Tuning a nanobody against DNA polymerase I

The target is DNA polymerase I from Eubacteriales, possibly a single domain of it: MKTLSIDIETYSDVPLQKTGVYRYVESPDFEILLFAYSVDNQPVQVIDLACGEQIPKEILLALEDECVIKWAFNATFERICLSRFLGYPTGEYLKPESWRCSMIWSATMGLPLSLEGVTNQKAL

The starting binder is a nanobody, numbered sequentially rather than by an antibody scheme: DVQLVESGGGLVQPGGSLRLSCAASESISGSRIIAWYRQGPGEQRELVAVIIYKGQAYYADSVKGRFTISRDNAKNMVYLLMSNLRPEDTAVYYCNRGEYSPWGQGTQVTVSS

Every structure and outcome here is computed by prediction, and none has been measured.

What happens when the starting binder takes Y59W+Y100I, in CDR2 and CDR3?

Result: The modelled interaction gets weaker, and the starting design stays. Binder Y59 only grazes target K57, while binder Y100 rests against target C67 and hydrogen-bonds to the backbone of target M1. Isoleucine cannot make that bond and tryptophan adds bulk, but the variant has no reliable pose, and neither change can be singled out.

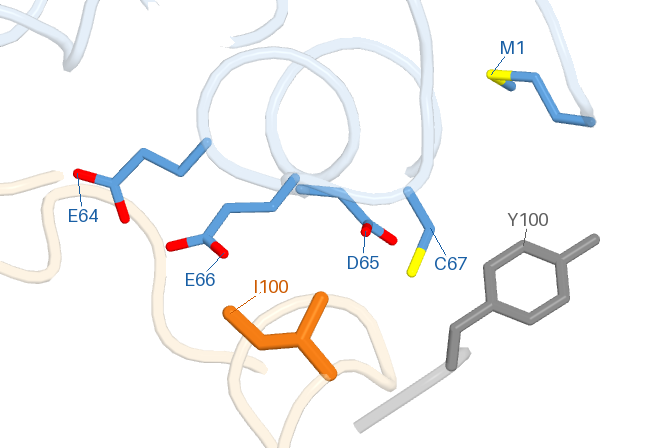
Y100I overlaid on the earlier pose, with the old side chain gray, the new one orange and target M1, E64, D65, E66 and C67 blue. Here and below, any dashes link polar atoms that lie close in one sampled model; the text follows the consensus of the predictions, so the two can differ.

How does the starting design respond to Y58F+Y100M?

Result: The pair is predicted to be harmful and is dropped. In CDR2, binder Y58 lies against target Q54 and L60. Phenylalanine keeps its ring but loses the hydroxyl, while methionine at binder position 100 gives up both. Lost polar groups may matter, though no dependable pose emerges to show which.

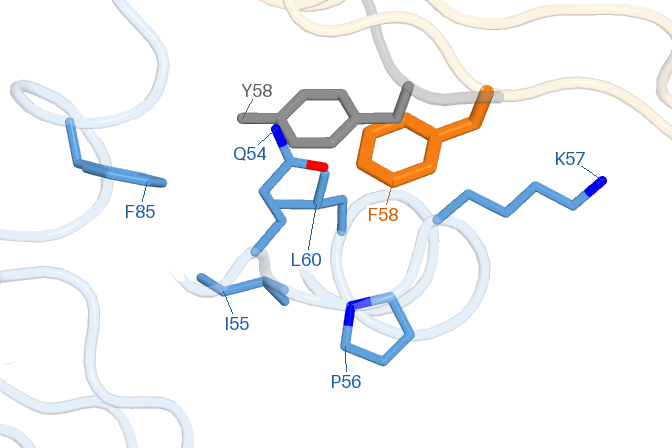
Y58F beside target Q54, K57, L60 and F85.

What does R32K, which trades one positive side chain for another in CDR1, do to the starting design?

Result: The modelled interaction gets stronger, making this the best design so far. Like the arginine, binder K32 touches target Y88 and forms a salt bridge with target E92. Its packing and backbone hydrogen bond with target E64 drop out of this model, as does the bond from binder Y100 to target M1. Lysine appears sufficient for the charge pairing, but the contacts do not explain the gain.

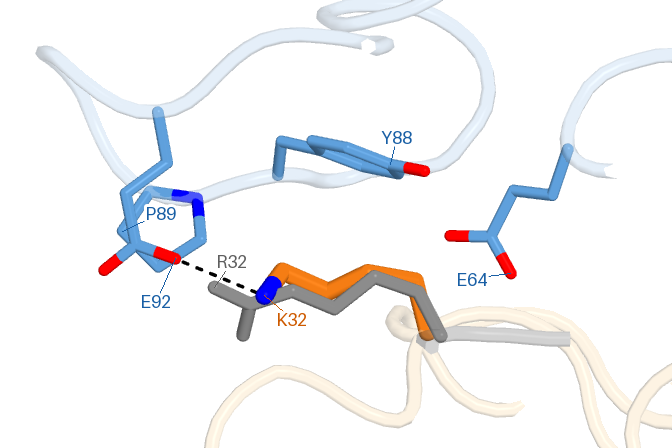
R32K with target E64, Y88, P89 and E92.

With K32 carried forward, what is the effect of I33V next door?

Result: This change is predicted to be strongly deleterious, so I33 stays. In the starting model, this binder isoleucine nestles against target L61, E64 and L86, with a backbone hydrogen bond to E64. Valine is one carbon smaller and may fill that largely hydrophobic patch less completely. The variant cannot be placed with confidence.

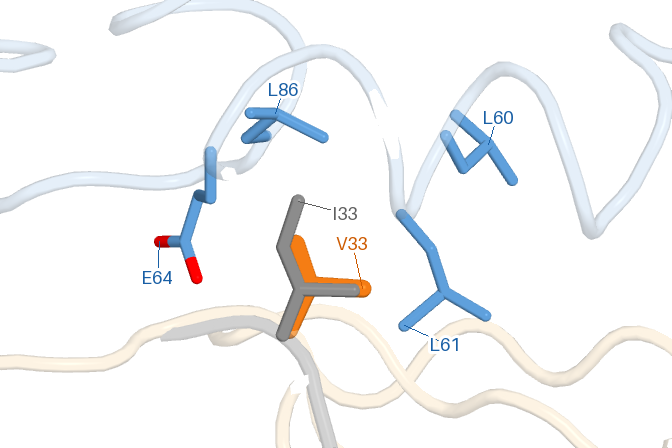
I33V among target L60, L61, E64 and L86.

Suppose the K32 design takes K54M+A57S in CDR2. What follows?

Result: The modelled interaction becomes much weaker, and both changes are set aside. Binder K54 contacts target L86 and G87 and hydrogen-bonds to the backbones of target F85 and L86, at the end of a helix. Binder A57 has no consistent target partner. That makes position 54 the likelier cause, although this variant, which lacks a settled pose, cannot separate the two.

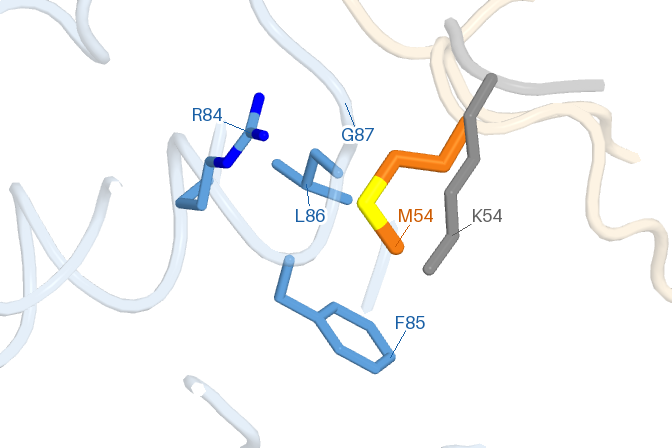
K54M overlaid on the earlier pose, near target R84, F85, L86 and G87.

How does Y53G+Y100F fare in the K32 design?

Result: It is predicted to be very harmful and is not kept. In CDR2, binder Y53 leans on target loop residues G87 and P89 and shares a backbone hydrogen bond with target L86. Glycine removes the ring and may loosen CDR2, while phenylalanine takes the hydroxyl from the binder ring beside target C67. With no trustworthy pose, either could contribute.

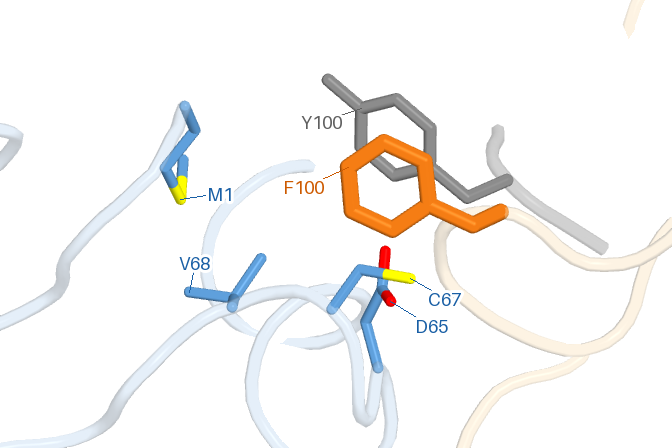
Y100F overlaid on the earlier pose, near target M1, D65, C67 and V68.

What about K54M alone, with binder A57 left in place?

Result: Again the modelled interaction is far weaker, so K54 remains. The variant has no reliable pose, and it shows that K54M can do the damage without A57S. Methionine is similar in length to lysine but lacks its charged amino group. That group plausibly suits the exposed backbone carbonyls where the target helix ends, around F85.

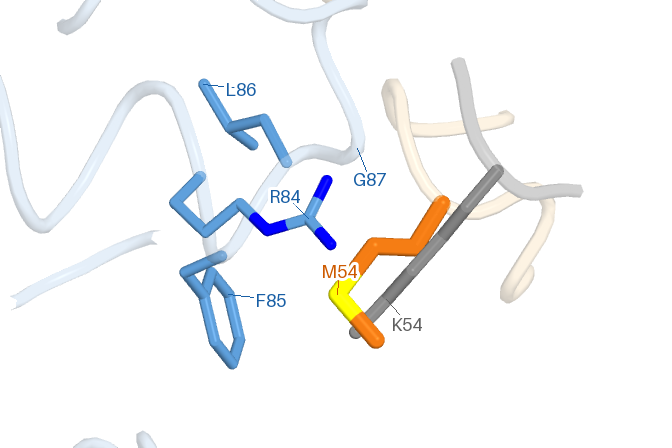
K54M as a single change, overlaid on the earlier pose beside target R84, F85, L86 and G87.

Back in CDR1, what does K32V do to the best design so far?

Result: Valine is predicted to be highly deleterious, and the lysine is retained. Binder K32 lies along target Y88 and pairs with target E92. The valine variant finds no convincing pose, and a short, uncharged side chain cannot form that salt bridge. Since arginine and lysine both make it, this position seems to need reach and positive charge.

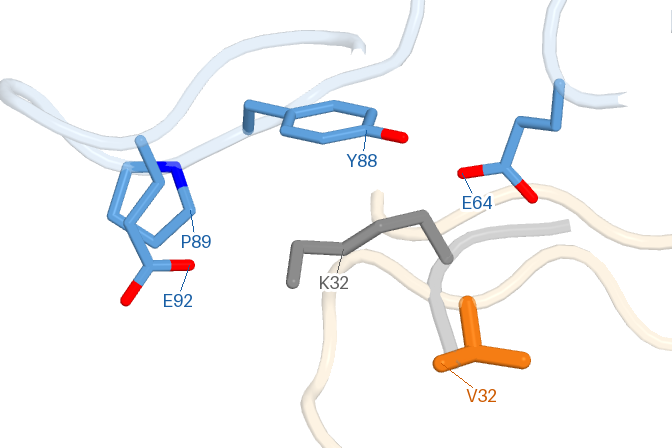
K32V with target E64, Y88, P89 and E92.

What if Y53R puts an arginine into CDR2 of the K32 design?

Result: The modelled interaction weakens sharply, so Y53 stays. The binder tyrosine meets target G87 and P89, which offer a surface for a ring but no negative charge for arginine. The variant's placement is uncertain, but a reasonable inference is that an aromatic ring suits the proline better than a flexible, charged chain does.

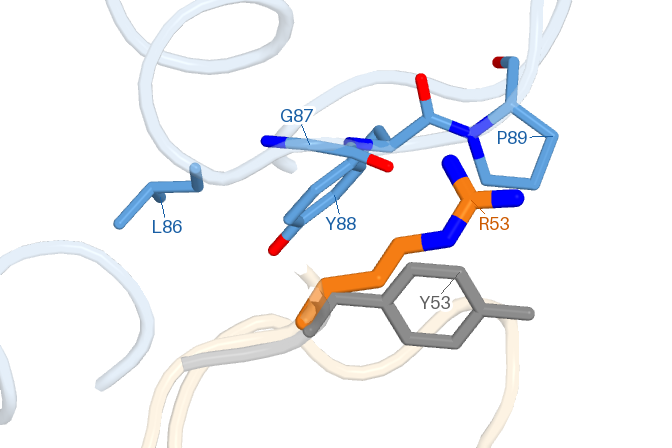
Y53R overlaid on the earlier pose, near target L86, G87, Y88 and P89.

How does the same design take R97E, a charge reversal in CDR3?

Result: The reversal is predicted to be very harmful and is discarded. Binder R97 only brushes target L61, and the variant has no dependable pose, so direct contacts do not explain the loss. Glutamate may be repelled by a target face that carries E58, E64 and D65, or the arginine may help shape CDR3.

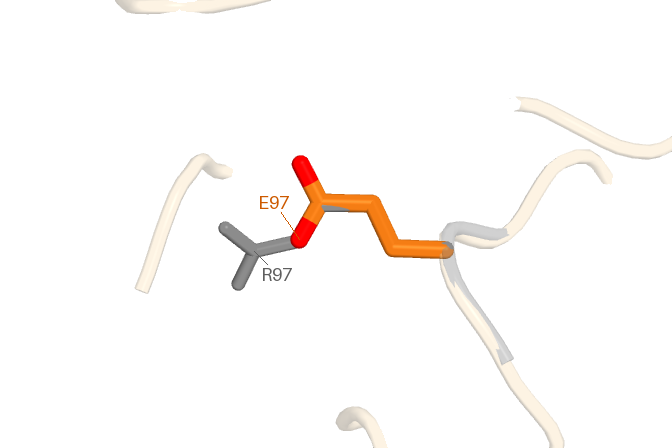
R97E, with no target residue close enough to be drawn.

What comes of V50Y+Y100F in the K32 design?

Result: A much weaker modelled interaction follows, and neither change is kept. Binder V50, in CDR2, fits against target K57 and L61, where a tyrosine could crowd the helix. Binder Y100, next to target C67, also loses its hydroxyl. The variant cannot be placed reliably and Y100F is never tried alone, so crowding remains a conjecture.

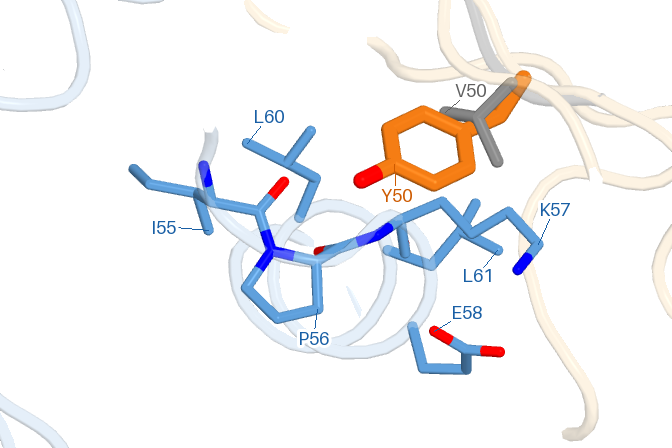
V50Y overlaid on the earlier pose, near target K57, E58, L60 and L61.

Where does Y53G+Y100L stand against the best design so far?

Result: This pair is predicted to be strongly deleterious, leaving the K32 design in place. The binder loses one ring from target G87 and P89 and another from target C67, and no firm pose emerges. Both variants containing Y53G fare badly, which fits a need for the ring at binder position 53, though neither isolates that change.

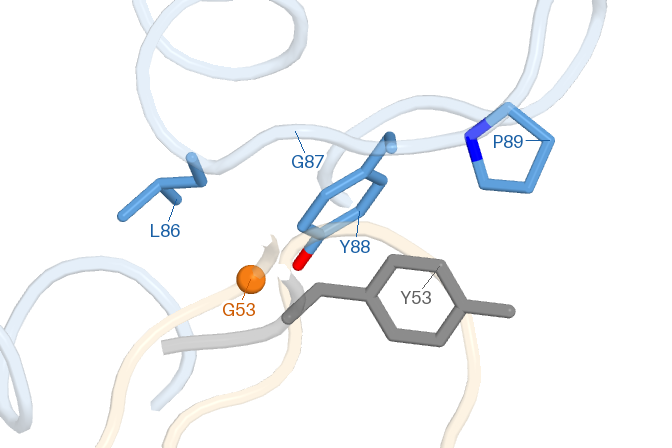
Y53G overlaid on the earlier pose, near target L86, G87, Y88 and P89.

What happens when G98N adds a side chain in CDR3 of the K32 design?

Result: The change is predicted to be beneficial, and R32K+G98N becomes the best design so far. Binder G98 has no lasting contact with the target, whereas N98 settles against target D65. A small polar amide is a reasonable neighbour for this acidic loop residue. The added contact may explain the gain, and replacing glycine may also steady CDR3.

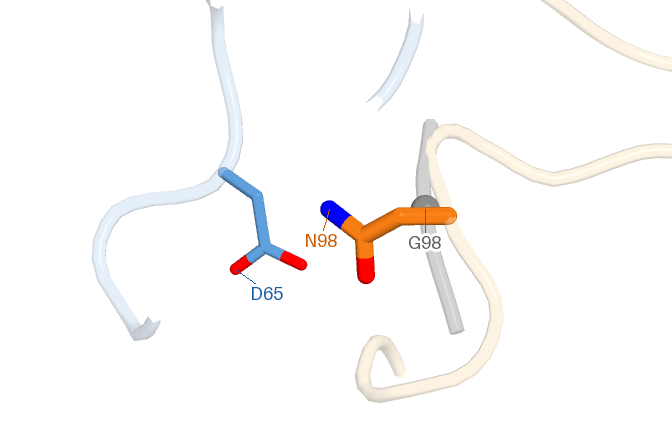
G98N beside target D65.

With K32 and N98 in the binder, how does I33L fare?

Result: The modelled interaction gets far weaker, so isoleucine is kept. In the best design so far, binder I33 touches target E64 and L86 and retains its backbone bond to E64. Leucine has the same size but branches farther from the backbone, and it yields no reliable pose. Taken with I33V, this suggests that both size and shape matter here.

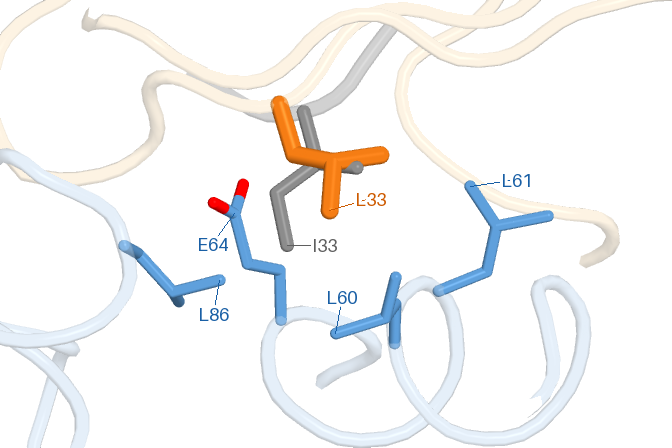
I33L among target L60, L61, E64 and L86.

What does I52L+Y100N, spanning CDR2 and CDR3, do to the R32K+G98N design?

Result: The modelled interaction gets much stronger, and both changes join the best design so far. Binder L52 contacts target L86, just as I52 does. Binder Y100 by now only skims target M1 and D65, whereas N100 hydrogen-bonds to target D65 and sits against both D65 and C67. A compact hydrogen-bond donor seems to suit this acidic loop.

Meanwhile, binder Y53 and K54 lose their backbone bonds to target L86, and K54 also loses its bond to target F85, so those bonds appear dispensable in this design. N100 shows the clearest new contacts, but neither change is tried alone, and the credit belongs to the pair.

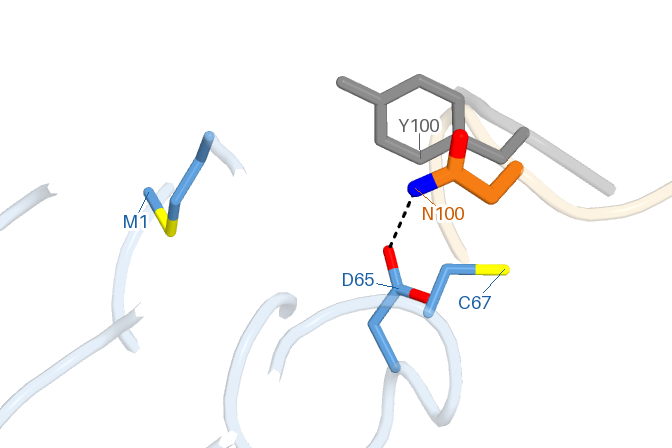
Y100N with target M1, D65 and C67.

In the design that now includes L52 and N100, what is the effect of Y53F?

Result: It is predicted to be neutral, and the tyrosine stays. Binder Y53 rests on target P89, while F53 touches both target G87 and P89. The hydroxyl seems to add little. Alongside the arginine and glycine variants, this points to the aromatic ring as the useful part.

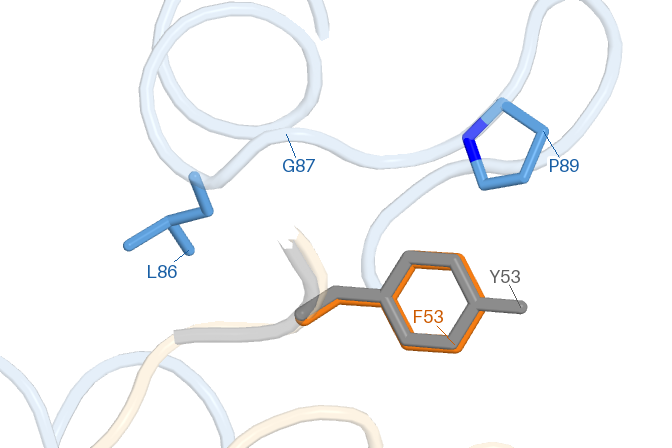
Y53F beside target L86, G87 and P89.

The best design overall is R32K+I52L+G98N+Y100N, which has a confidently modelled interface and is predicted to bind much more strongly than the start: DVQLVESGGGLVQPGGSLRLSCAASESISGSKIIAWYRQGPGEQRELVAVILYKGQAYYADSVKGRFTISRDNAKNMVYLLMSNLRPEDTAVYYCNRNENSPWGQGTQVTVSS

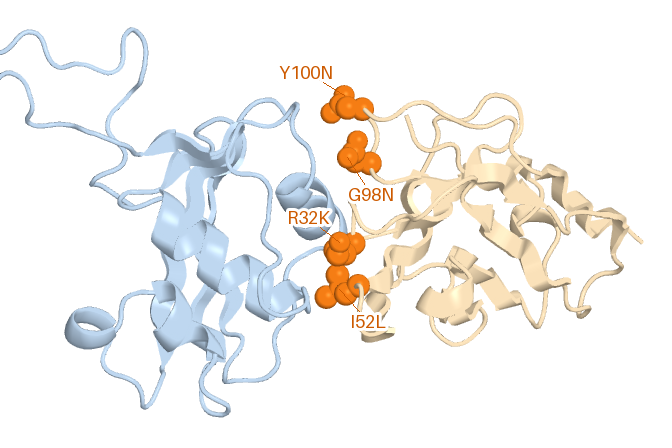
The whole final complex, with the target pale blue, the binder pale orange and the side chains that differ from the start as orange spheres.

The predictions favor a binder that covers target L61 and L86 with closely fitting nonpolar side chains. Binder I33, A35, V50 and framework L47 meet target L61, while binder I33 and L52 meet target L86. Binder Y58 extends the contact to target Q54 and L60, and the backbones of binder K32 and I33 both hydrogen-bond to target E64 in the final model.

Around that core, the models prefer lysine at binder position 32 for target E92, an aromatic ring at 53 for target P89, and lysine over methionine at 54 beside target G87. In CDR3, they favor keeping R97 and placing asparagines at 98 and 100 near target D65, the latter together with binder L52.

The predictions argue against valine at binder position 32, valine or leucine at 33, arginine at 53 and glutamate at 97. Tyrosine at 50, glycine at 53 and nonpolar replacements at 100 also look unfavorable, though that evidence comes only from paired changes.